The target is a DUF3303 domain-containing protein from the Asgard group, and the binder is a nanobody. The structures and the binding verdicts below are all computed, the verdicts coming from interface scores on predicted structures; nothing here is a laboratory measurement.

Target sequence: MIFMLTAWYPYPKTKEVVEKTVSASQLPDYIKKWQAFGTPDGNNGMKVYNLIMVEKDKTDEALIFISKLQSEFTVIDGYVWKIEPCMGVQDALKVLEID

Starting nanobody: QVQLQESGGGLVQAGGSLRLSCAASERTYSIMLVGWFRQGPGKEREFAAAINWMGGNTYYADSVKGRFTISRDNDKNTVYLQMNSLKPDDTAVYYCAAADYYSRDEIPDPSNYDYWGQGTQVTVSS

Predicted starting complex, target first:
């Protein structure tokens, strides 16, 4: 399963977000990959994309873990987030009936 | 760009201890993983230990597990490698490395790391 987690926070909150990231809960073994990349988003503040790959059949556990982790960040004023399930190439080929 | 600076290497007798430090030149928001690799005489670079910046998960090669401890000081942007019960086989140049993504199954792979320090020599005498 692949998730895209997107977060926004005000530019002055960057240090608080980084500090909270390092104090976060340890990643469970079903988190296979996590890549973060950020960019300024104009009047919306900093925007961070997180591409997260998880083990098969751990989708529910991963969704709960990621959501709990993000809820810890909401103590930072102006922090907002969303999470999107994404199809990998193999899943997209199945949808298009290309095999 | 991120520059990594190792320190704390030197000569020590077998059974002794050393603490290596890896300082980052500046705060980086994309660093997910910091690790230590070592290269002994005539050998390829091999994984020793790593720490995930998010959550502080630690990883060790079997050859060092129980003797080496990786830790971090977030205030100083510094990662430490405490090396205890040192053996002559631990003699190597120790390199700090950093990656801007986490991959659980590829932590020991040096190609997973984007930034490298210059190395610090550790010599363990009999």
């Amino acid at each position: 399963m692949i998730f895209m987690l997107t977060a926004w926070y005000p530019y002055p909150k960057t240090k608080e977000v980084v500090e909270k990231t390092v104090s976060a809960s340890q990643l469970p073994d079903y988190i296979k990959k996590w890549q973060a990349f950020g960019t300024p988003d104009g009047n919306n503040g900093m925007k961070v994309y997180n591409l997260i790959m998880v083990e098969k059949d751990k989708t529910d556990e991963a969704l709960i873990f990621i959501s709990k982790l993000q809820s810890e960040f909401t103590v930072i004023d102006g922090y907002v987030w969303k999470i999107e399930p994404c199809m990998g190439v193999q899943d997209a080929l199945k949808v298009l009936e290309i095999d | 760009q991120v520059q990594l600076q190792e320190s704390g290497g030197g000569l020590v007798q077998a059974g002794g201890s050393l603490r290596l430090s890896c300082a980052a030149s500046e705060r980086t928001y994309s660093i997910m993983l910091v690790g230590w690799f070592r290269q002994g005489p005539g050998k390829e670079r091999e994984f020793a230990a790593a720490i995930n910046w998010m959550g502080g998960n630690t990883y060790y090669a079997d050859s060092v597990k129980g003797r080496f401890t990786i830790s971090r000081d977030n205030d100083k942007n510094t990662v430490y490698l405490q090396m205890n019960s040192l053996k002559p086989d631990d003699t190597a140049v120790y390199y700090c490395a950093a990656a801007d993504y986490y991959s659980r199954d590829e932590i020991p792979d040096p190609s997973n790391y984007d930034y490298w320090g210059q190395g610090t020599q550790v010599t363990v005498s009999s």

Problem: The first mutant is Tyr29Leu/Tyr102Trp. Residue 29 sits in CDR1 and residue 102 in CDR3 (numbers simply count along each chain). One mutation swaps an aromatic ring for an aliphatic side chain; the other swaps one aromatic for a larger one. Does the starting design accept them?

Solution: The pair is predicted to be strongly damaging, so the starting design stays the best. There, the binder's Tyr29 rests against the target's Thr14 and Val18, while Tyr102 lies against Leu27, Lys33 and Trp34 and pairs backbone to backbone with Trp34. For the mutant, the model finds no placement it trusts, so no new contacts can be read. Tryptophan's extra bulk may not fit where Tyr102 sat, but the loss of Tyr29 could matter as much.

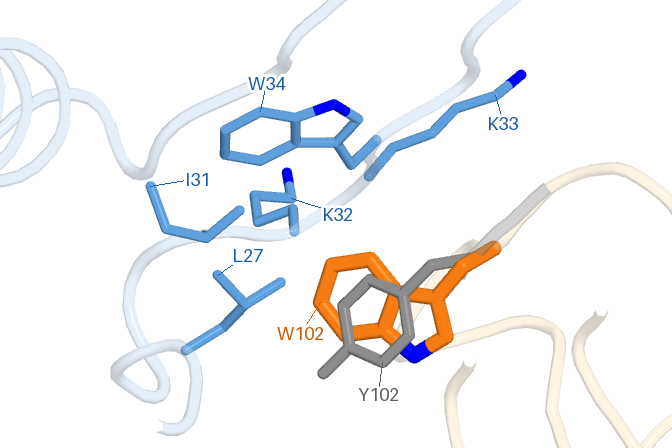
Close-up of Tyr102Trp, with the old side chain in gray, the new one in orange and target residues including Leu27, Lys33 and Trp34 in blue. Dashes in these pictures mark polar contacts in a single prediction; the text goes by what most predictions agree on, which may be fewer bonds.

Problem: Now try Gly55Phe/Ser103Thr/Arg104Lys on the starting design. Residue 55 is in CDR2; 103 and 104 are neighbors in CDR3. A glycine gains a large ring, and the other two mutations are conservative. What happens?

Solution: The trio is predicted to be tolerated: computed binding hardly moves, and the starting design is kept. Phe55 gains packing on the target's Leu27, Trp34 and Leu69, but the binder's Trp53 loses its contact with Val22, and Thr103 touches Lys33 more lightly than Ser103 did. Lys104 keeps what Arg104 had with the target's Glu55, a salt bridge, along with the hydrogen bonds to Asp29 and Lys32, though it no longer packs on Asp29. Conserving the positive charge probably helps explain the tolerance.

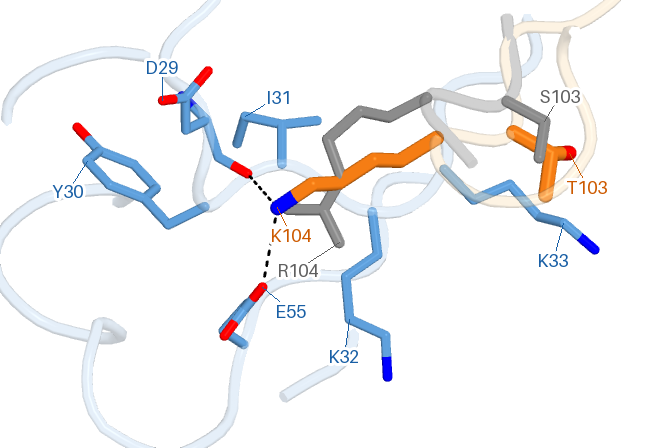
Close-up of Ser103Thr and Arg104Lys, with the target's Asp29, Lys32, Lys33 and Glu55 among the residues drawn.

Problem: The next mutant, Tyr101Val/Tyr102Ala, trims two adjacent CDR3 tyrosines in the starting design. Can the loop spare both rings?

Solution: Computed binding goes down sharply, and the starting design remains the best. Tyr101 had packed on the target's Gln35, and Tyr102 on Leu27, Lys33 and Trp34. The mutant has no reliable predicted pose, so it cannot be seen which contacts survive. Alanine offers far less surface than tyrosine, a plausible cause at position 102, but this mutant alone cannot separate the two mutations.

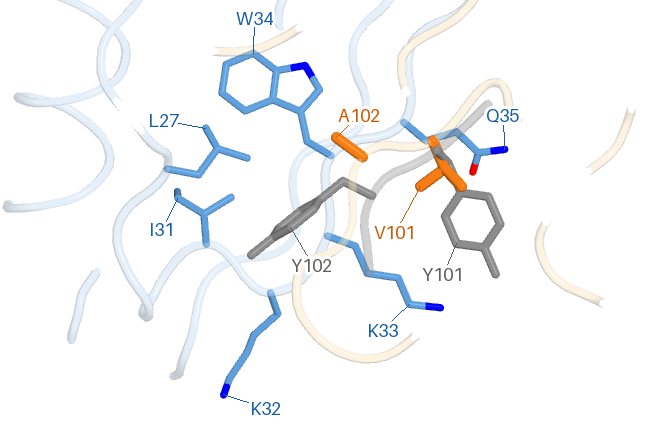
Close-up of Tyr101Val and Tyr102Ala, with the target's Leu27, Lys33, Trp34 and Gln35 among the residues drawn.

Problem: Consider Gly56Ala/Arg104Asn, again on the starting design. The CDR2 mutation adds one small methyl group; the CDR3 mutation replaces a long, charged side chain with a short, neutral one. Is that affordable?

Solution: This mutant is predicted to bind much worse, and nothing is carried forward. Gly56 had only grazed the target's Gln26, whereas Arg104 formed a salt bridge with Glu55, a side-chain hydrogen bond to the backbone of Asp29 and packing on Asp29 and Lys32. No trustworthy pose emerges for the mutant. Asparagine carries no charge to pair with Glu55, which may be the main loss, though Gly56Ala is not cleared.

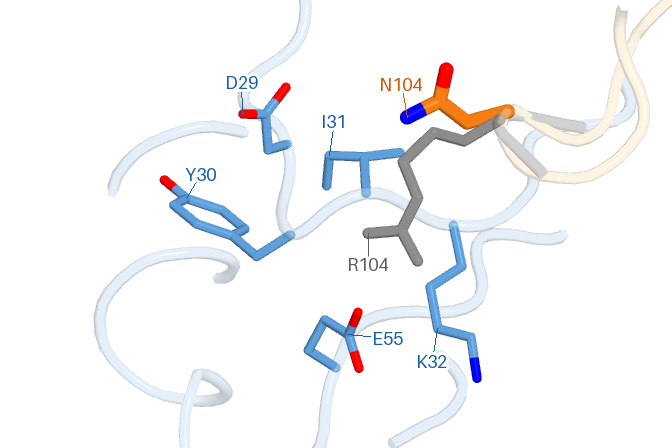
Close-up of Arg104Asn, laid onto the earlier design's pose, with the target's Asp29, Lys32 and Glu55 among the residues drawn.

Problem: Asn57Tyr/Ser103Glu/Arg104Gln changes one CDR2 residue and two in CDR3 of the starting design. It brings in a ring and a negative charge, and removes a positive one. How does the balance fall?

Solution: The combination is predicted to be badly damaging, leaving the starting design in place. Asn57 had packed on the target's Gln26 and hydrogen-bonded to the backbone of Leu27; Ser103 had packed on Lys33; Arg104 had held Glu55. With the mutant's pose unresolved, any benefit of Glu103 near Lys33 stays invisible. Glutamine is long but neutral, so losing the charge pair with Glu55 is a reasonable suspect among three.

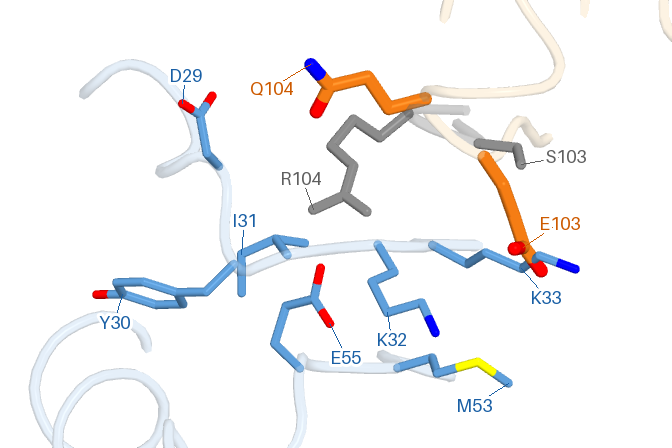
Close-up of Ser103Glu and Arg104Gln, laid onto the earlier design's pose, with the target's Asp29, Lys32, Lys33 and Glu55 among the residues drawn.

Problem: Gly56Lys/Arg104Val puts a positive charge into CDR2 and takes one out of CDR3. Can the starting design absorb the exchange?

Solution: No: computed binding drops steeply, and the best design so far is unchanged. Arg104 had bonded with the target's Asp29 and Glu55, and Gly56 had made only slight contact with Gln26. The prediction gives no dependable pose in which to look for replacements. Valine can neither pair with Glu55 nor hydrogen-bond through its side chain, which may account for much of the drop, but Gly56Lys was changed too.

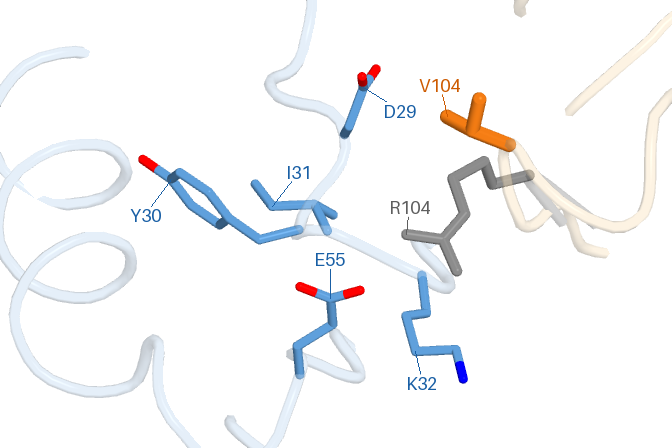
Close-up of Arg104Val, with the target's Asp29, Tyr30, Lys32 and Glu55 among the residues drawn.

Problem: Asn112His is a single mutation late in CDR3 of the starting design. One polar side chain replaces another, this one with an aromatic ring. Does it register?

Solution: It is predicted to be advantageous, and Asn112His is carried forward. Yet neither Asn112 nor His112 has a steady contact with the target, and no other contact is seen to change. The contacts therefore do not explain the gain.

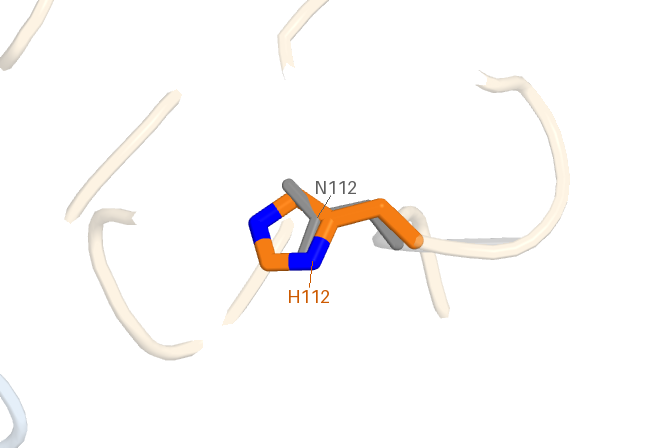
Close-up of Asn112His, where no target residue is close enough to be drawn.

Problem: With His112 in place, the next mutant is Met54Ile/Tyr101Val/Ser103Asp. The first mutation is in CDR2, the others in CDR3. They reshape one hydrophobic side chain, remove a ring and add a negative charge. What is the net effect?

Solution: The mutant is predicted to bind better, and all three mutations join His112 in the best design so far. Ile54 still packs on the target's Thr21, Leu27 and Trp34, and Val101 still packs on Gln35. Asp103 keeps the packing on Lys33 and adds a salt bridge to it. Elsewhere, the binder's Trp53 gains Val18 and Thr21 while Tyr29 loses Thr14 and Val18. The new pairing of opposite charges is a likely contributor, but the three mutations came together.

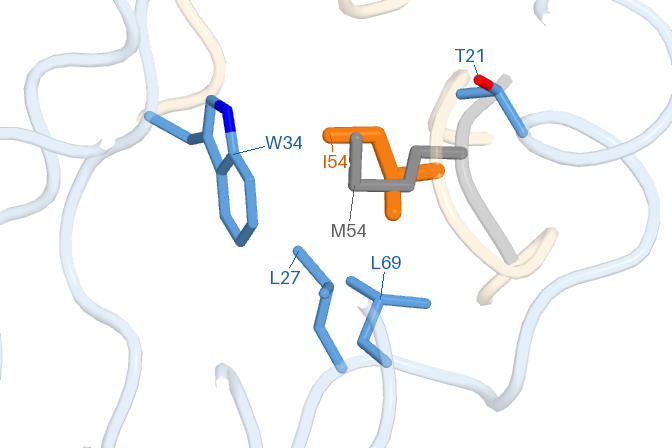
Close-up of Met54Ile, with the target's Thr21, Leu27, Trp34 and Leu69 drawn.

Problem: Gly56His/Tyr102Ile is now made on that improved design. CDR2 gains a polar ring, and CDR3 exchanges a ring for a branched aliphatic side chain. Do the two offset each other?

Solution: Computed binding goes down, so neither mutation is kept. His56 does pick up contacts: packing on the target's Gln26 and hydrogen bonds to the backbones of Val22 and Ala24. Ile102 keeps the backbone pairing with Trp34 and some packing there, but loses Leu27 and Lys33. Trp53 also lets go of Val18 and Thr21, and Ile54 of Leu27. The lost packing, partly from the smaller side chain at 102, seems to outweigh the new polar contacts.

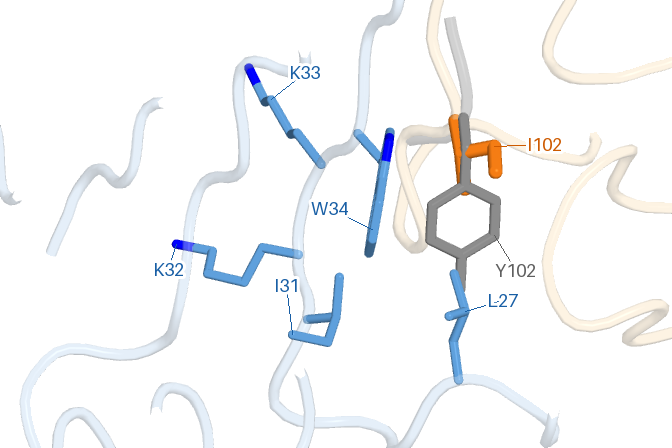
Close-up of Tyr102Ile, with the target's Leu27, Lys32, Lys33 and Trp34 among the residues drawn.

Problem: Met32Arg/Ile54Arg/Tyr102Phe touches CDR1, CDR2 and CDR3 of the best design so far. Two hydrophobic side chains become charged, and a tyrosine loses only its hydroxyl. Does the interface hold?

Solution: The mutant is predicted to bind far worse and is dropped. Met32, Ile54 and Tyr102 had all packed on the target's Trp34, with Ile54 and Tyr102 also reaching Leu27. The model no longer places the binder with confidence. Two arginines are a poor match for this hydrophobic patch, which is the likeliest cause; the part played by Tyr102Phe cannot be judged.

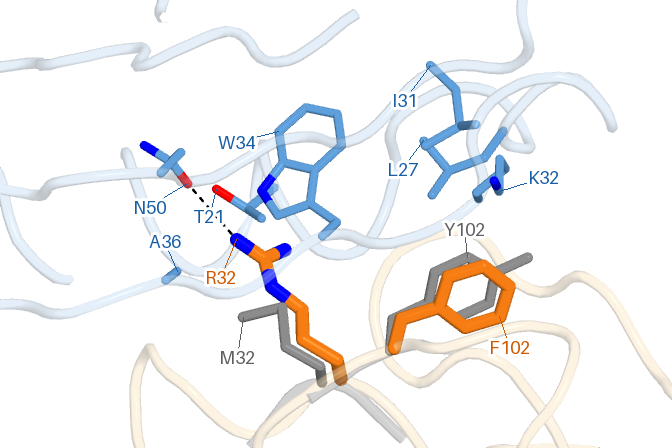
Close-up of Met32Arg and Tyr102Phe, with the target's Thr21, Leu27, Lys32 and Trp34 among the residues drawn.

Problem: Asp100Leu, a single CDR3 mutation in the best design so far, trades a negative charge for a hydrophobic side chain. Is the charge needed?

Solution: Apparently not: the mutation is predicted to be tolerated, with computed binding about level, and Asp100 stays. Both side chains make only glancing contact with the target's Trp34 and Gln35. With so little at stake, a neutral result is unsurprising.

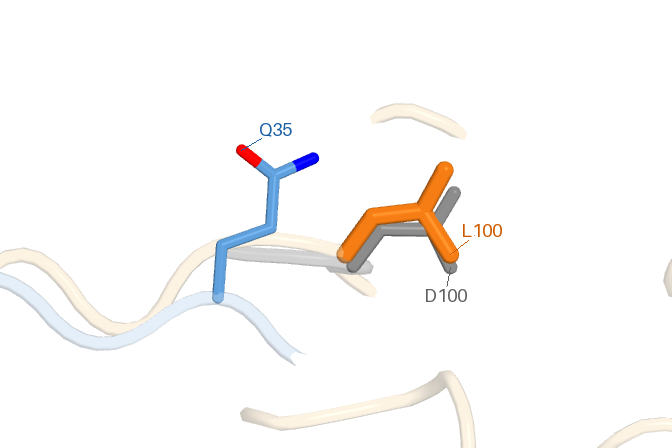
Close-up of Asp100Leu, with the target's Gln35 drawn.

Problem: Gly55Ser adds a small polar side chain to CDR2 of the best design so far. How much can so slight a change matter?

Solution: A great deal, by this prediction: the mutation is strongly damaging, and Gly55 is retained. The glycine had only light contact with the target, along Thr21, Val22, Ala24, Ser25 and Gln26. No confident placement is found for the mutant, and those faint contacts do not explain so large a drop.

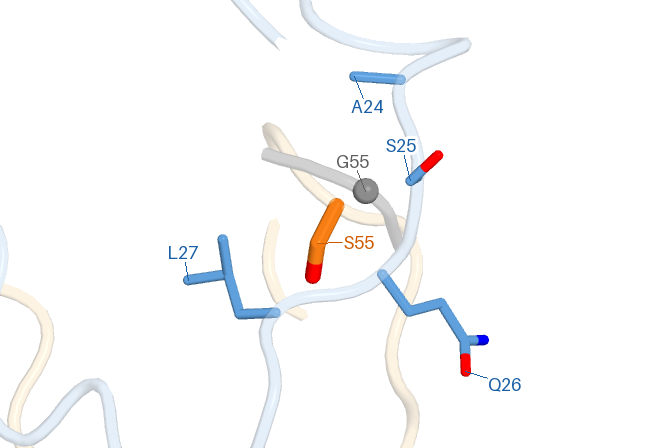
Close-up of Gly55Ser, laid onto the earlier design's pose, with the target's Ala24, Ser25, Gln26 and Leu27 drawn.

Problem: Asn52Ser/Pro108Gly shortens a polar CDR2 side chain and replaces a CDR3 proline with glycine. Which way does the best design so far move?

Solution: Computed binding goes up, and both mutations are carried forward. Residue 52 brushes the target's Leu27 before and after, and residue 108 has no steady target contact in either version. The contacts offer no reason for the gain, nor can it be divided between the two.

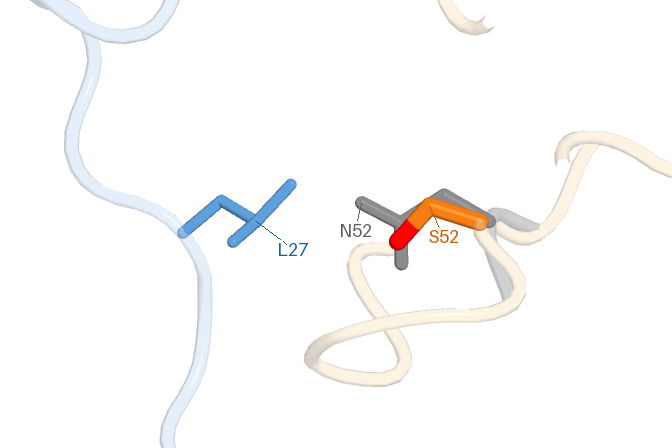
Close-up of Asn52Ser, with the target's Leu27 drawn.

Problem: Gly55Asp returns to CDR2, now in the newly updated best design, and adds a short, negatively charged side chain. Is it accepted?

Solution: The mutation is predicted to be severely damaging, so Gly55 stays. In the current design the glycine skims the target's Thr21, Ala24, Ser25, Gln26 and Leu27. Once more, the mutant lacks a pose firm enough to read, and the cause remains open.

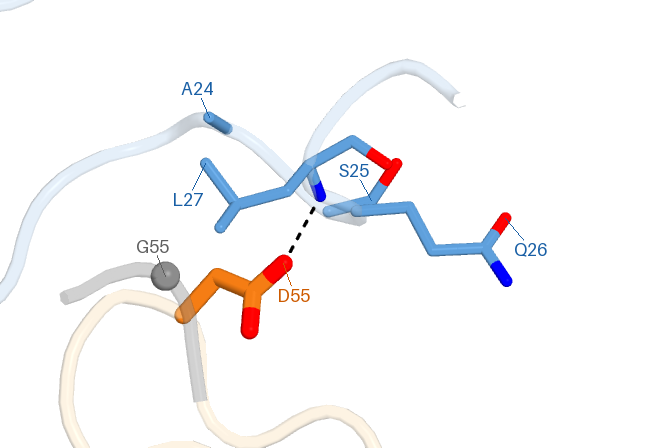
Close-up of Gly55Asp, with the target's Ala24, Ser25, Gln26 and Leu27 drawn.

Problem: Gly55Leu tests the same CDR2 position in the same design with a hydrophobic side chain. Does added packing surface pay?

Solution: This mutant is predicted to bind worse, and it is not kept. Leu55 does pack on the target's Ala24, Gln26 and Leu27. However, the binder's framework residue Arg72 loses its packing on Val22 and its hydrogen bond to that residue's backbone. The local gain probably fails to repay that loss.

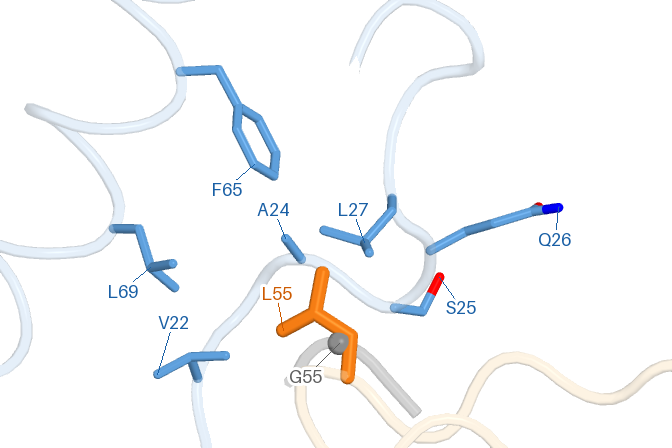
Close-up of Gly55Leu, with the target's Val22, Ala24, Gln26 and Leu27 among the residues drawn.

Problem: Ile54Leu exchanges one hydrophobic CDR2 side chain for another of the same size but different shape. Does the best design so far notice?

Solution: Barely: computed binding stays about the same, and Ile54 is kept. Leu54 holds on to the target's Leu27 and Trp34 and adds packing on Thr21 and Leu69, while the binder's Tyr29 loses a hydrogen bond to Tyr9. These changes may roughly cancel.

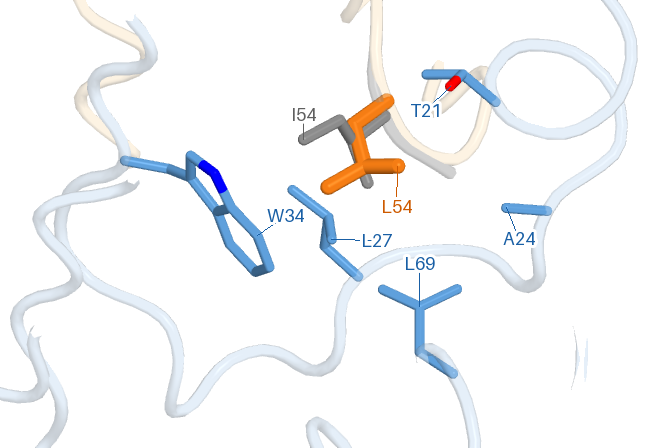
Close-up of Ile54Leu, with the target's Thr21, Leu27, Trp34 and Leu69 among the residues drawn.

The overall best is therefore the starting design with Asn52Ser, Met54Ile, Tyr101Val, Ser103Asp, Pro108Gly and Asn112His, predicted to bind far better than the start.

Final nanobody: QVQLQESGGGLVQAGGSLRLSCAASERTYSIMLVGWFRQGPGKEREFAAAISWIGGNTYYADSVKGRFTISRDNDKNTVYLQMNSLKPDDTAVYYCAAADVYDRDEIGDPSHYDYWGQGTQVTVSS

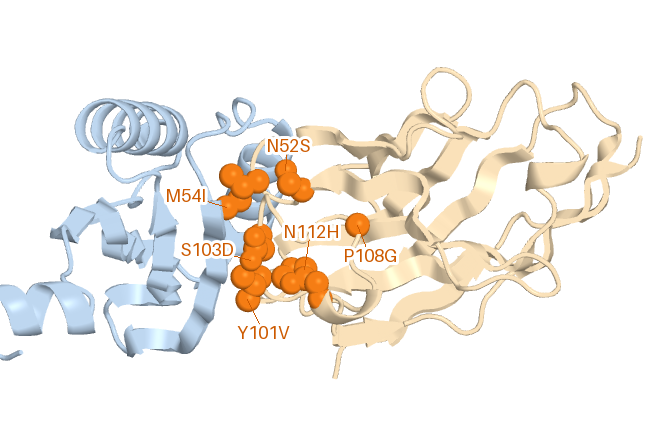
The whole final complex, with the target in pale blue, the binder in pale orange and the side chains that differ from the start as orange spheres.

What does this target want from a binder? Around its Leu27 and Trp34, the predictions favor hydrophobic and aromatic side chains: Met32, Ile54 and Tyr102 in the final nanobody. Position 54 accepts methionine, isoleucine or leucine, while arginine appears only in a mutant that fails badly. At 102, tyrosine is the safest choice; every mutant replacing it does worse, although always alongside other mutations. Position 101 needs no ring, since valine still packs on Gln35.

Charge should match charge. An arginine at 104 pairs with the target's Glu55, and lysine is tolerated there; the mutants with neutral side chains all fall sharply, though never by that mutation alone. Aspartate at 103 suits Lys33, but glutamate has been tried only alongside the loss of Arg104. The binder's Asp75 lies near the target's Glu19, a like-charge pairing that a new design would do well to avoid.

On the CDR2 side, Trp53 packs on Val18, Thr21 and Val22, Asn57 bonds to the backbone of Leu27, and Arg72 to that of Val22. These contacts look worth protecting. Glycine is the favored choice at 55: serine, aspartate and leucine each lower computed binding on their own, and phenylalanine is merely tolerated within a trio. At 56, no replacement has been tested alone. Finally, the gains that came with mutations at 52, 108 and 112 have no explanation in the contacts, so they are better treated as leads than as rules.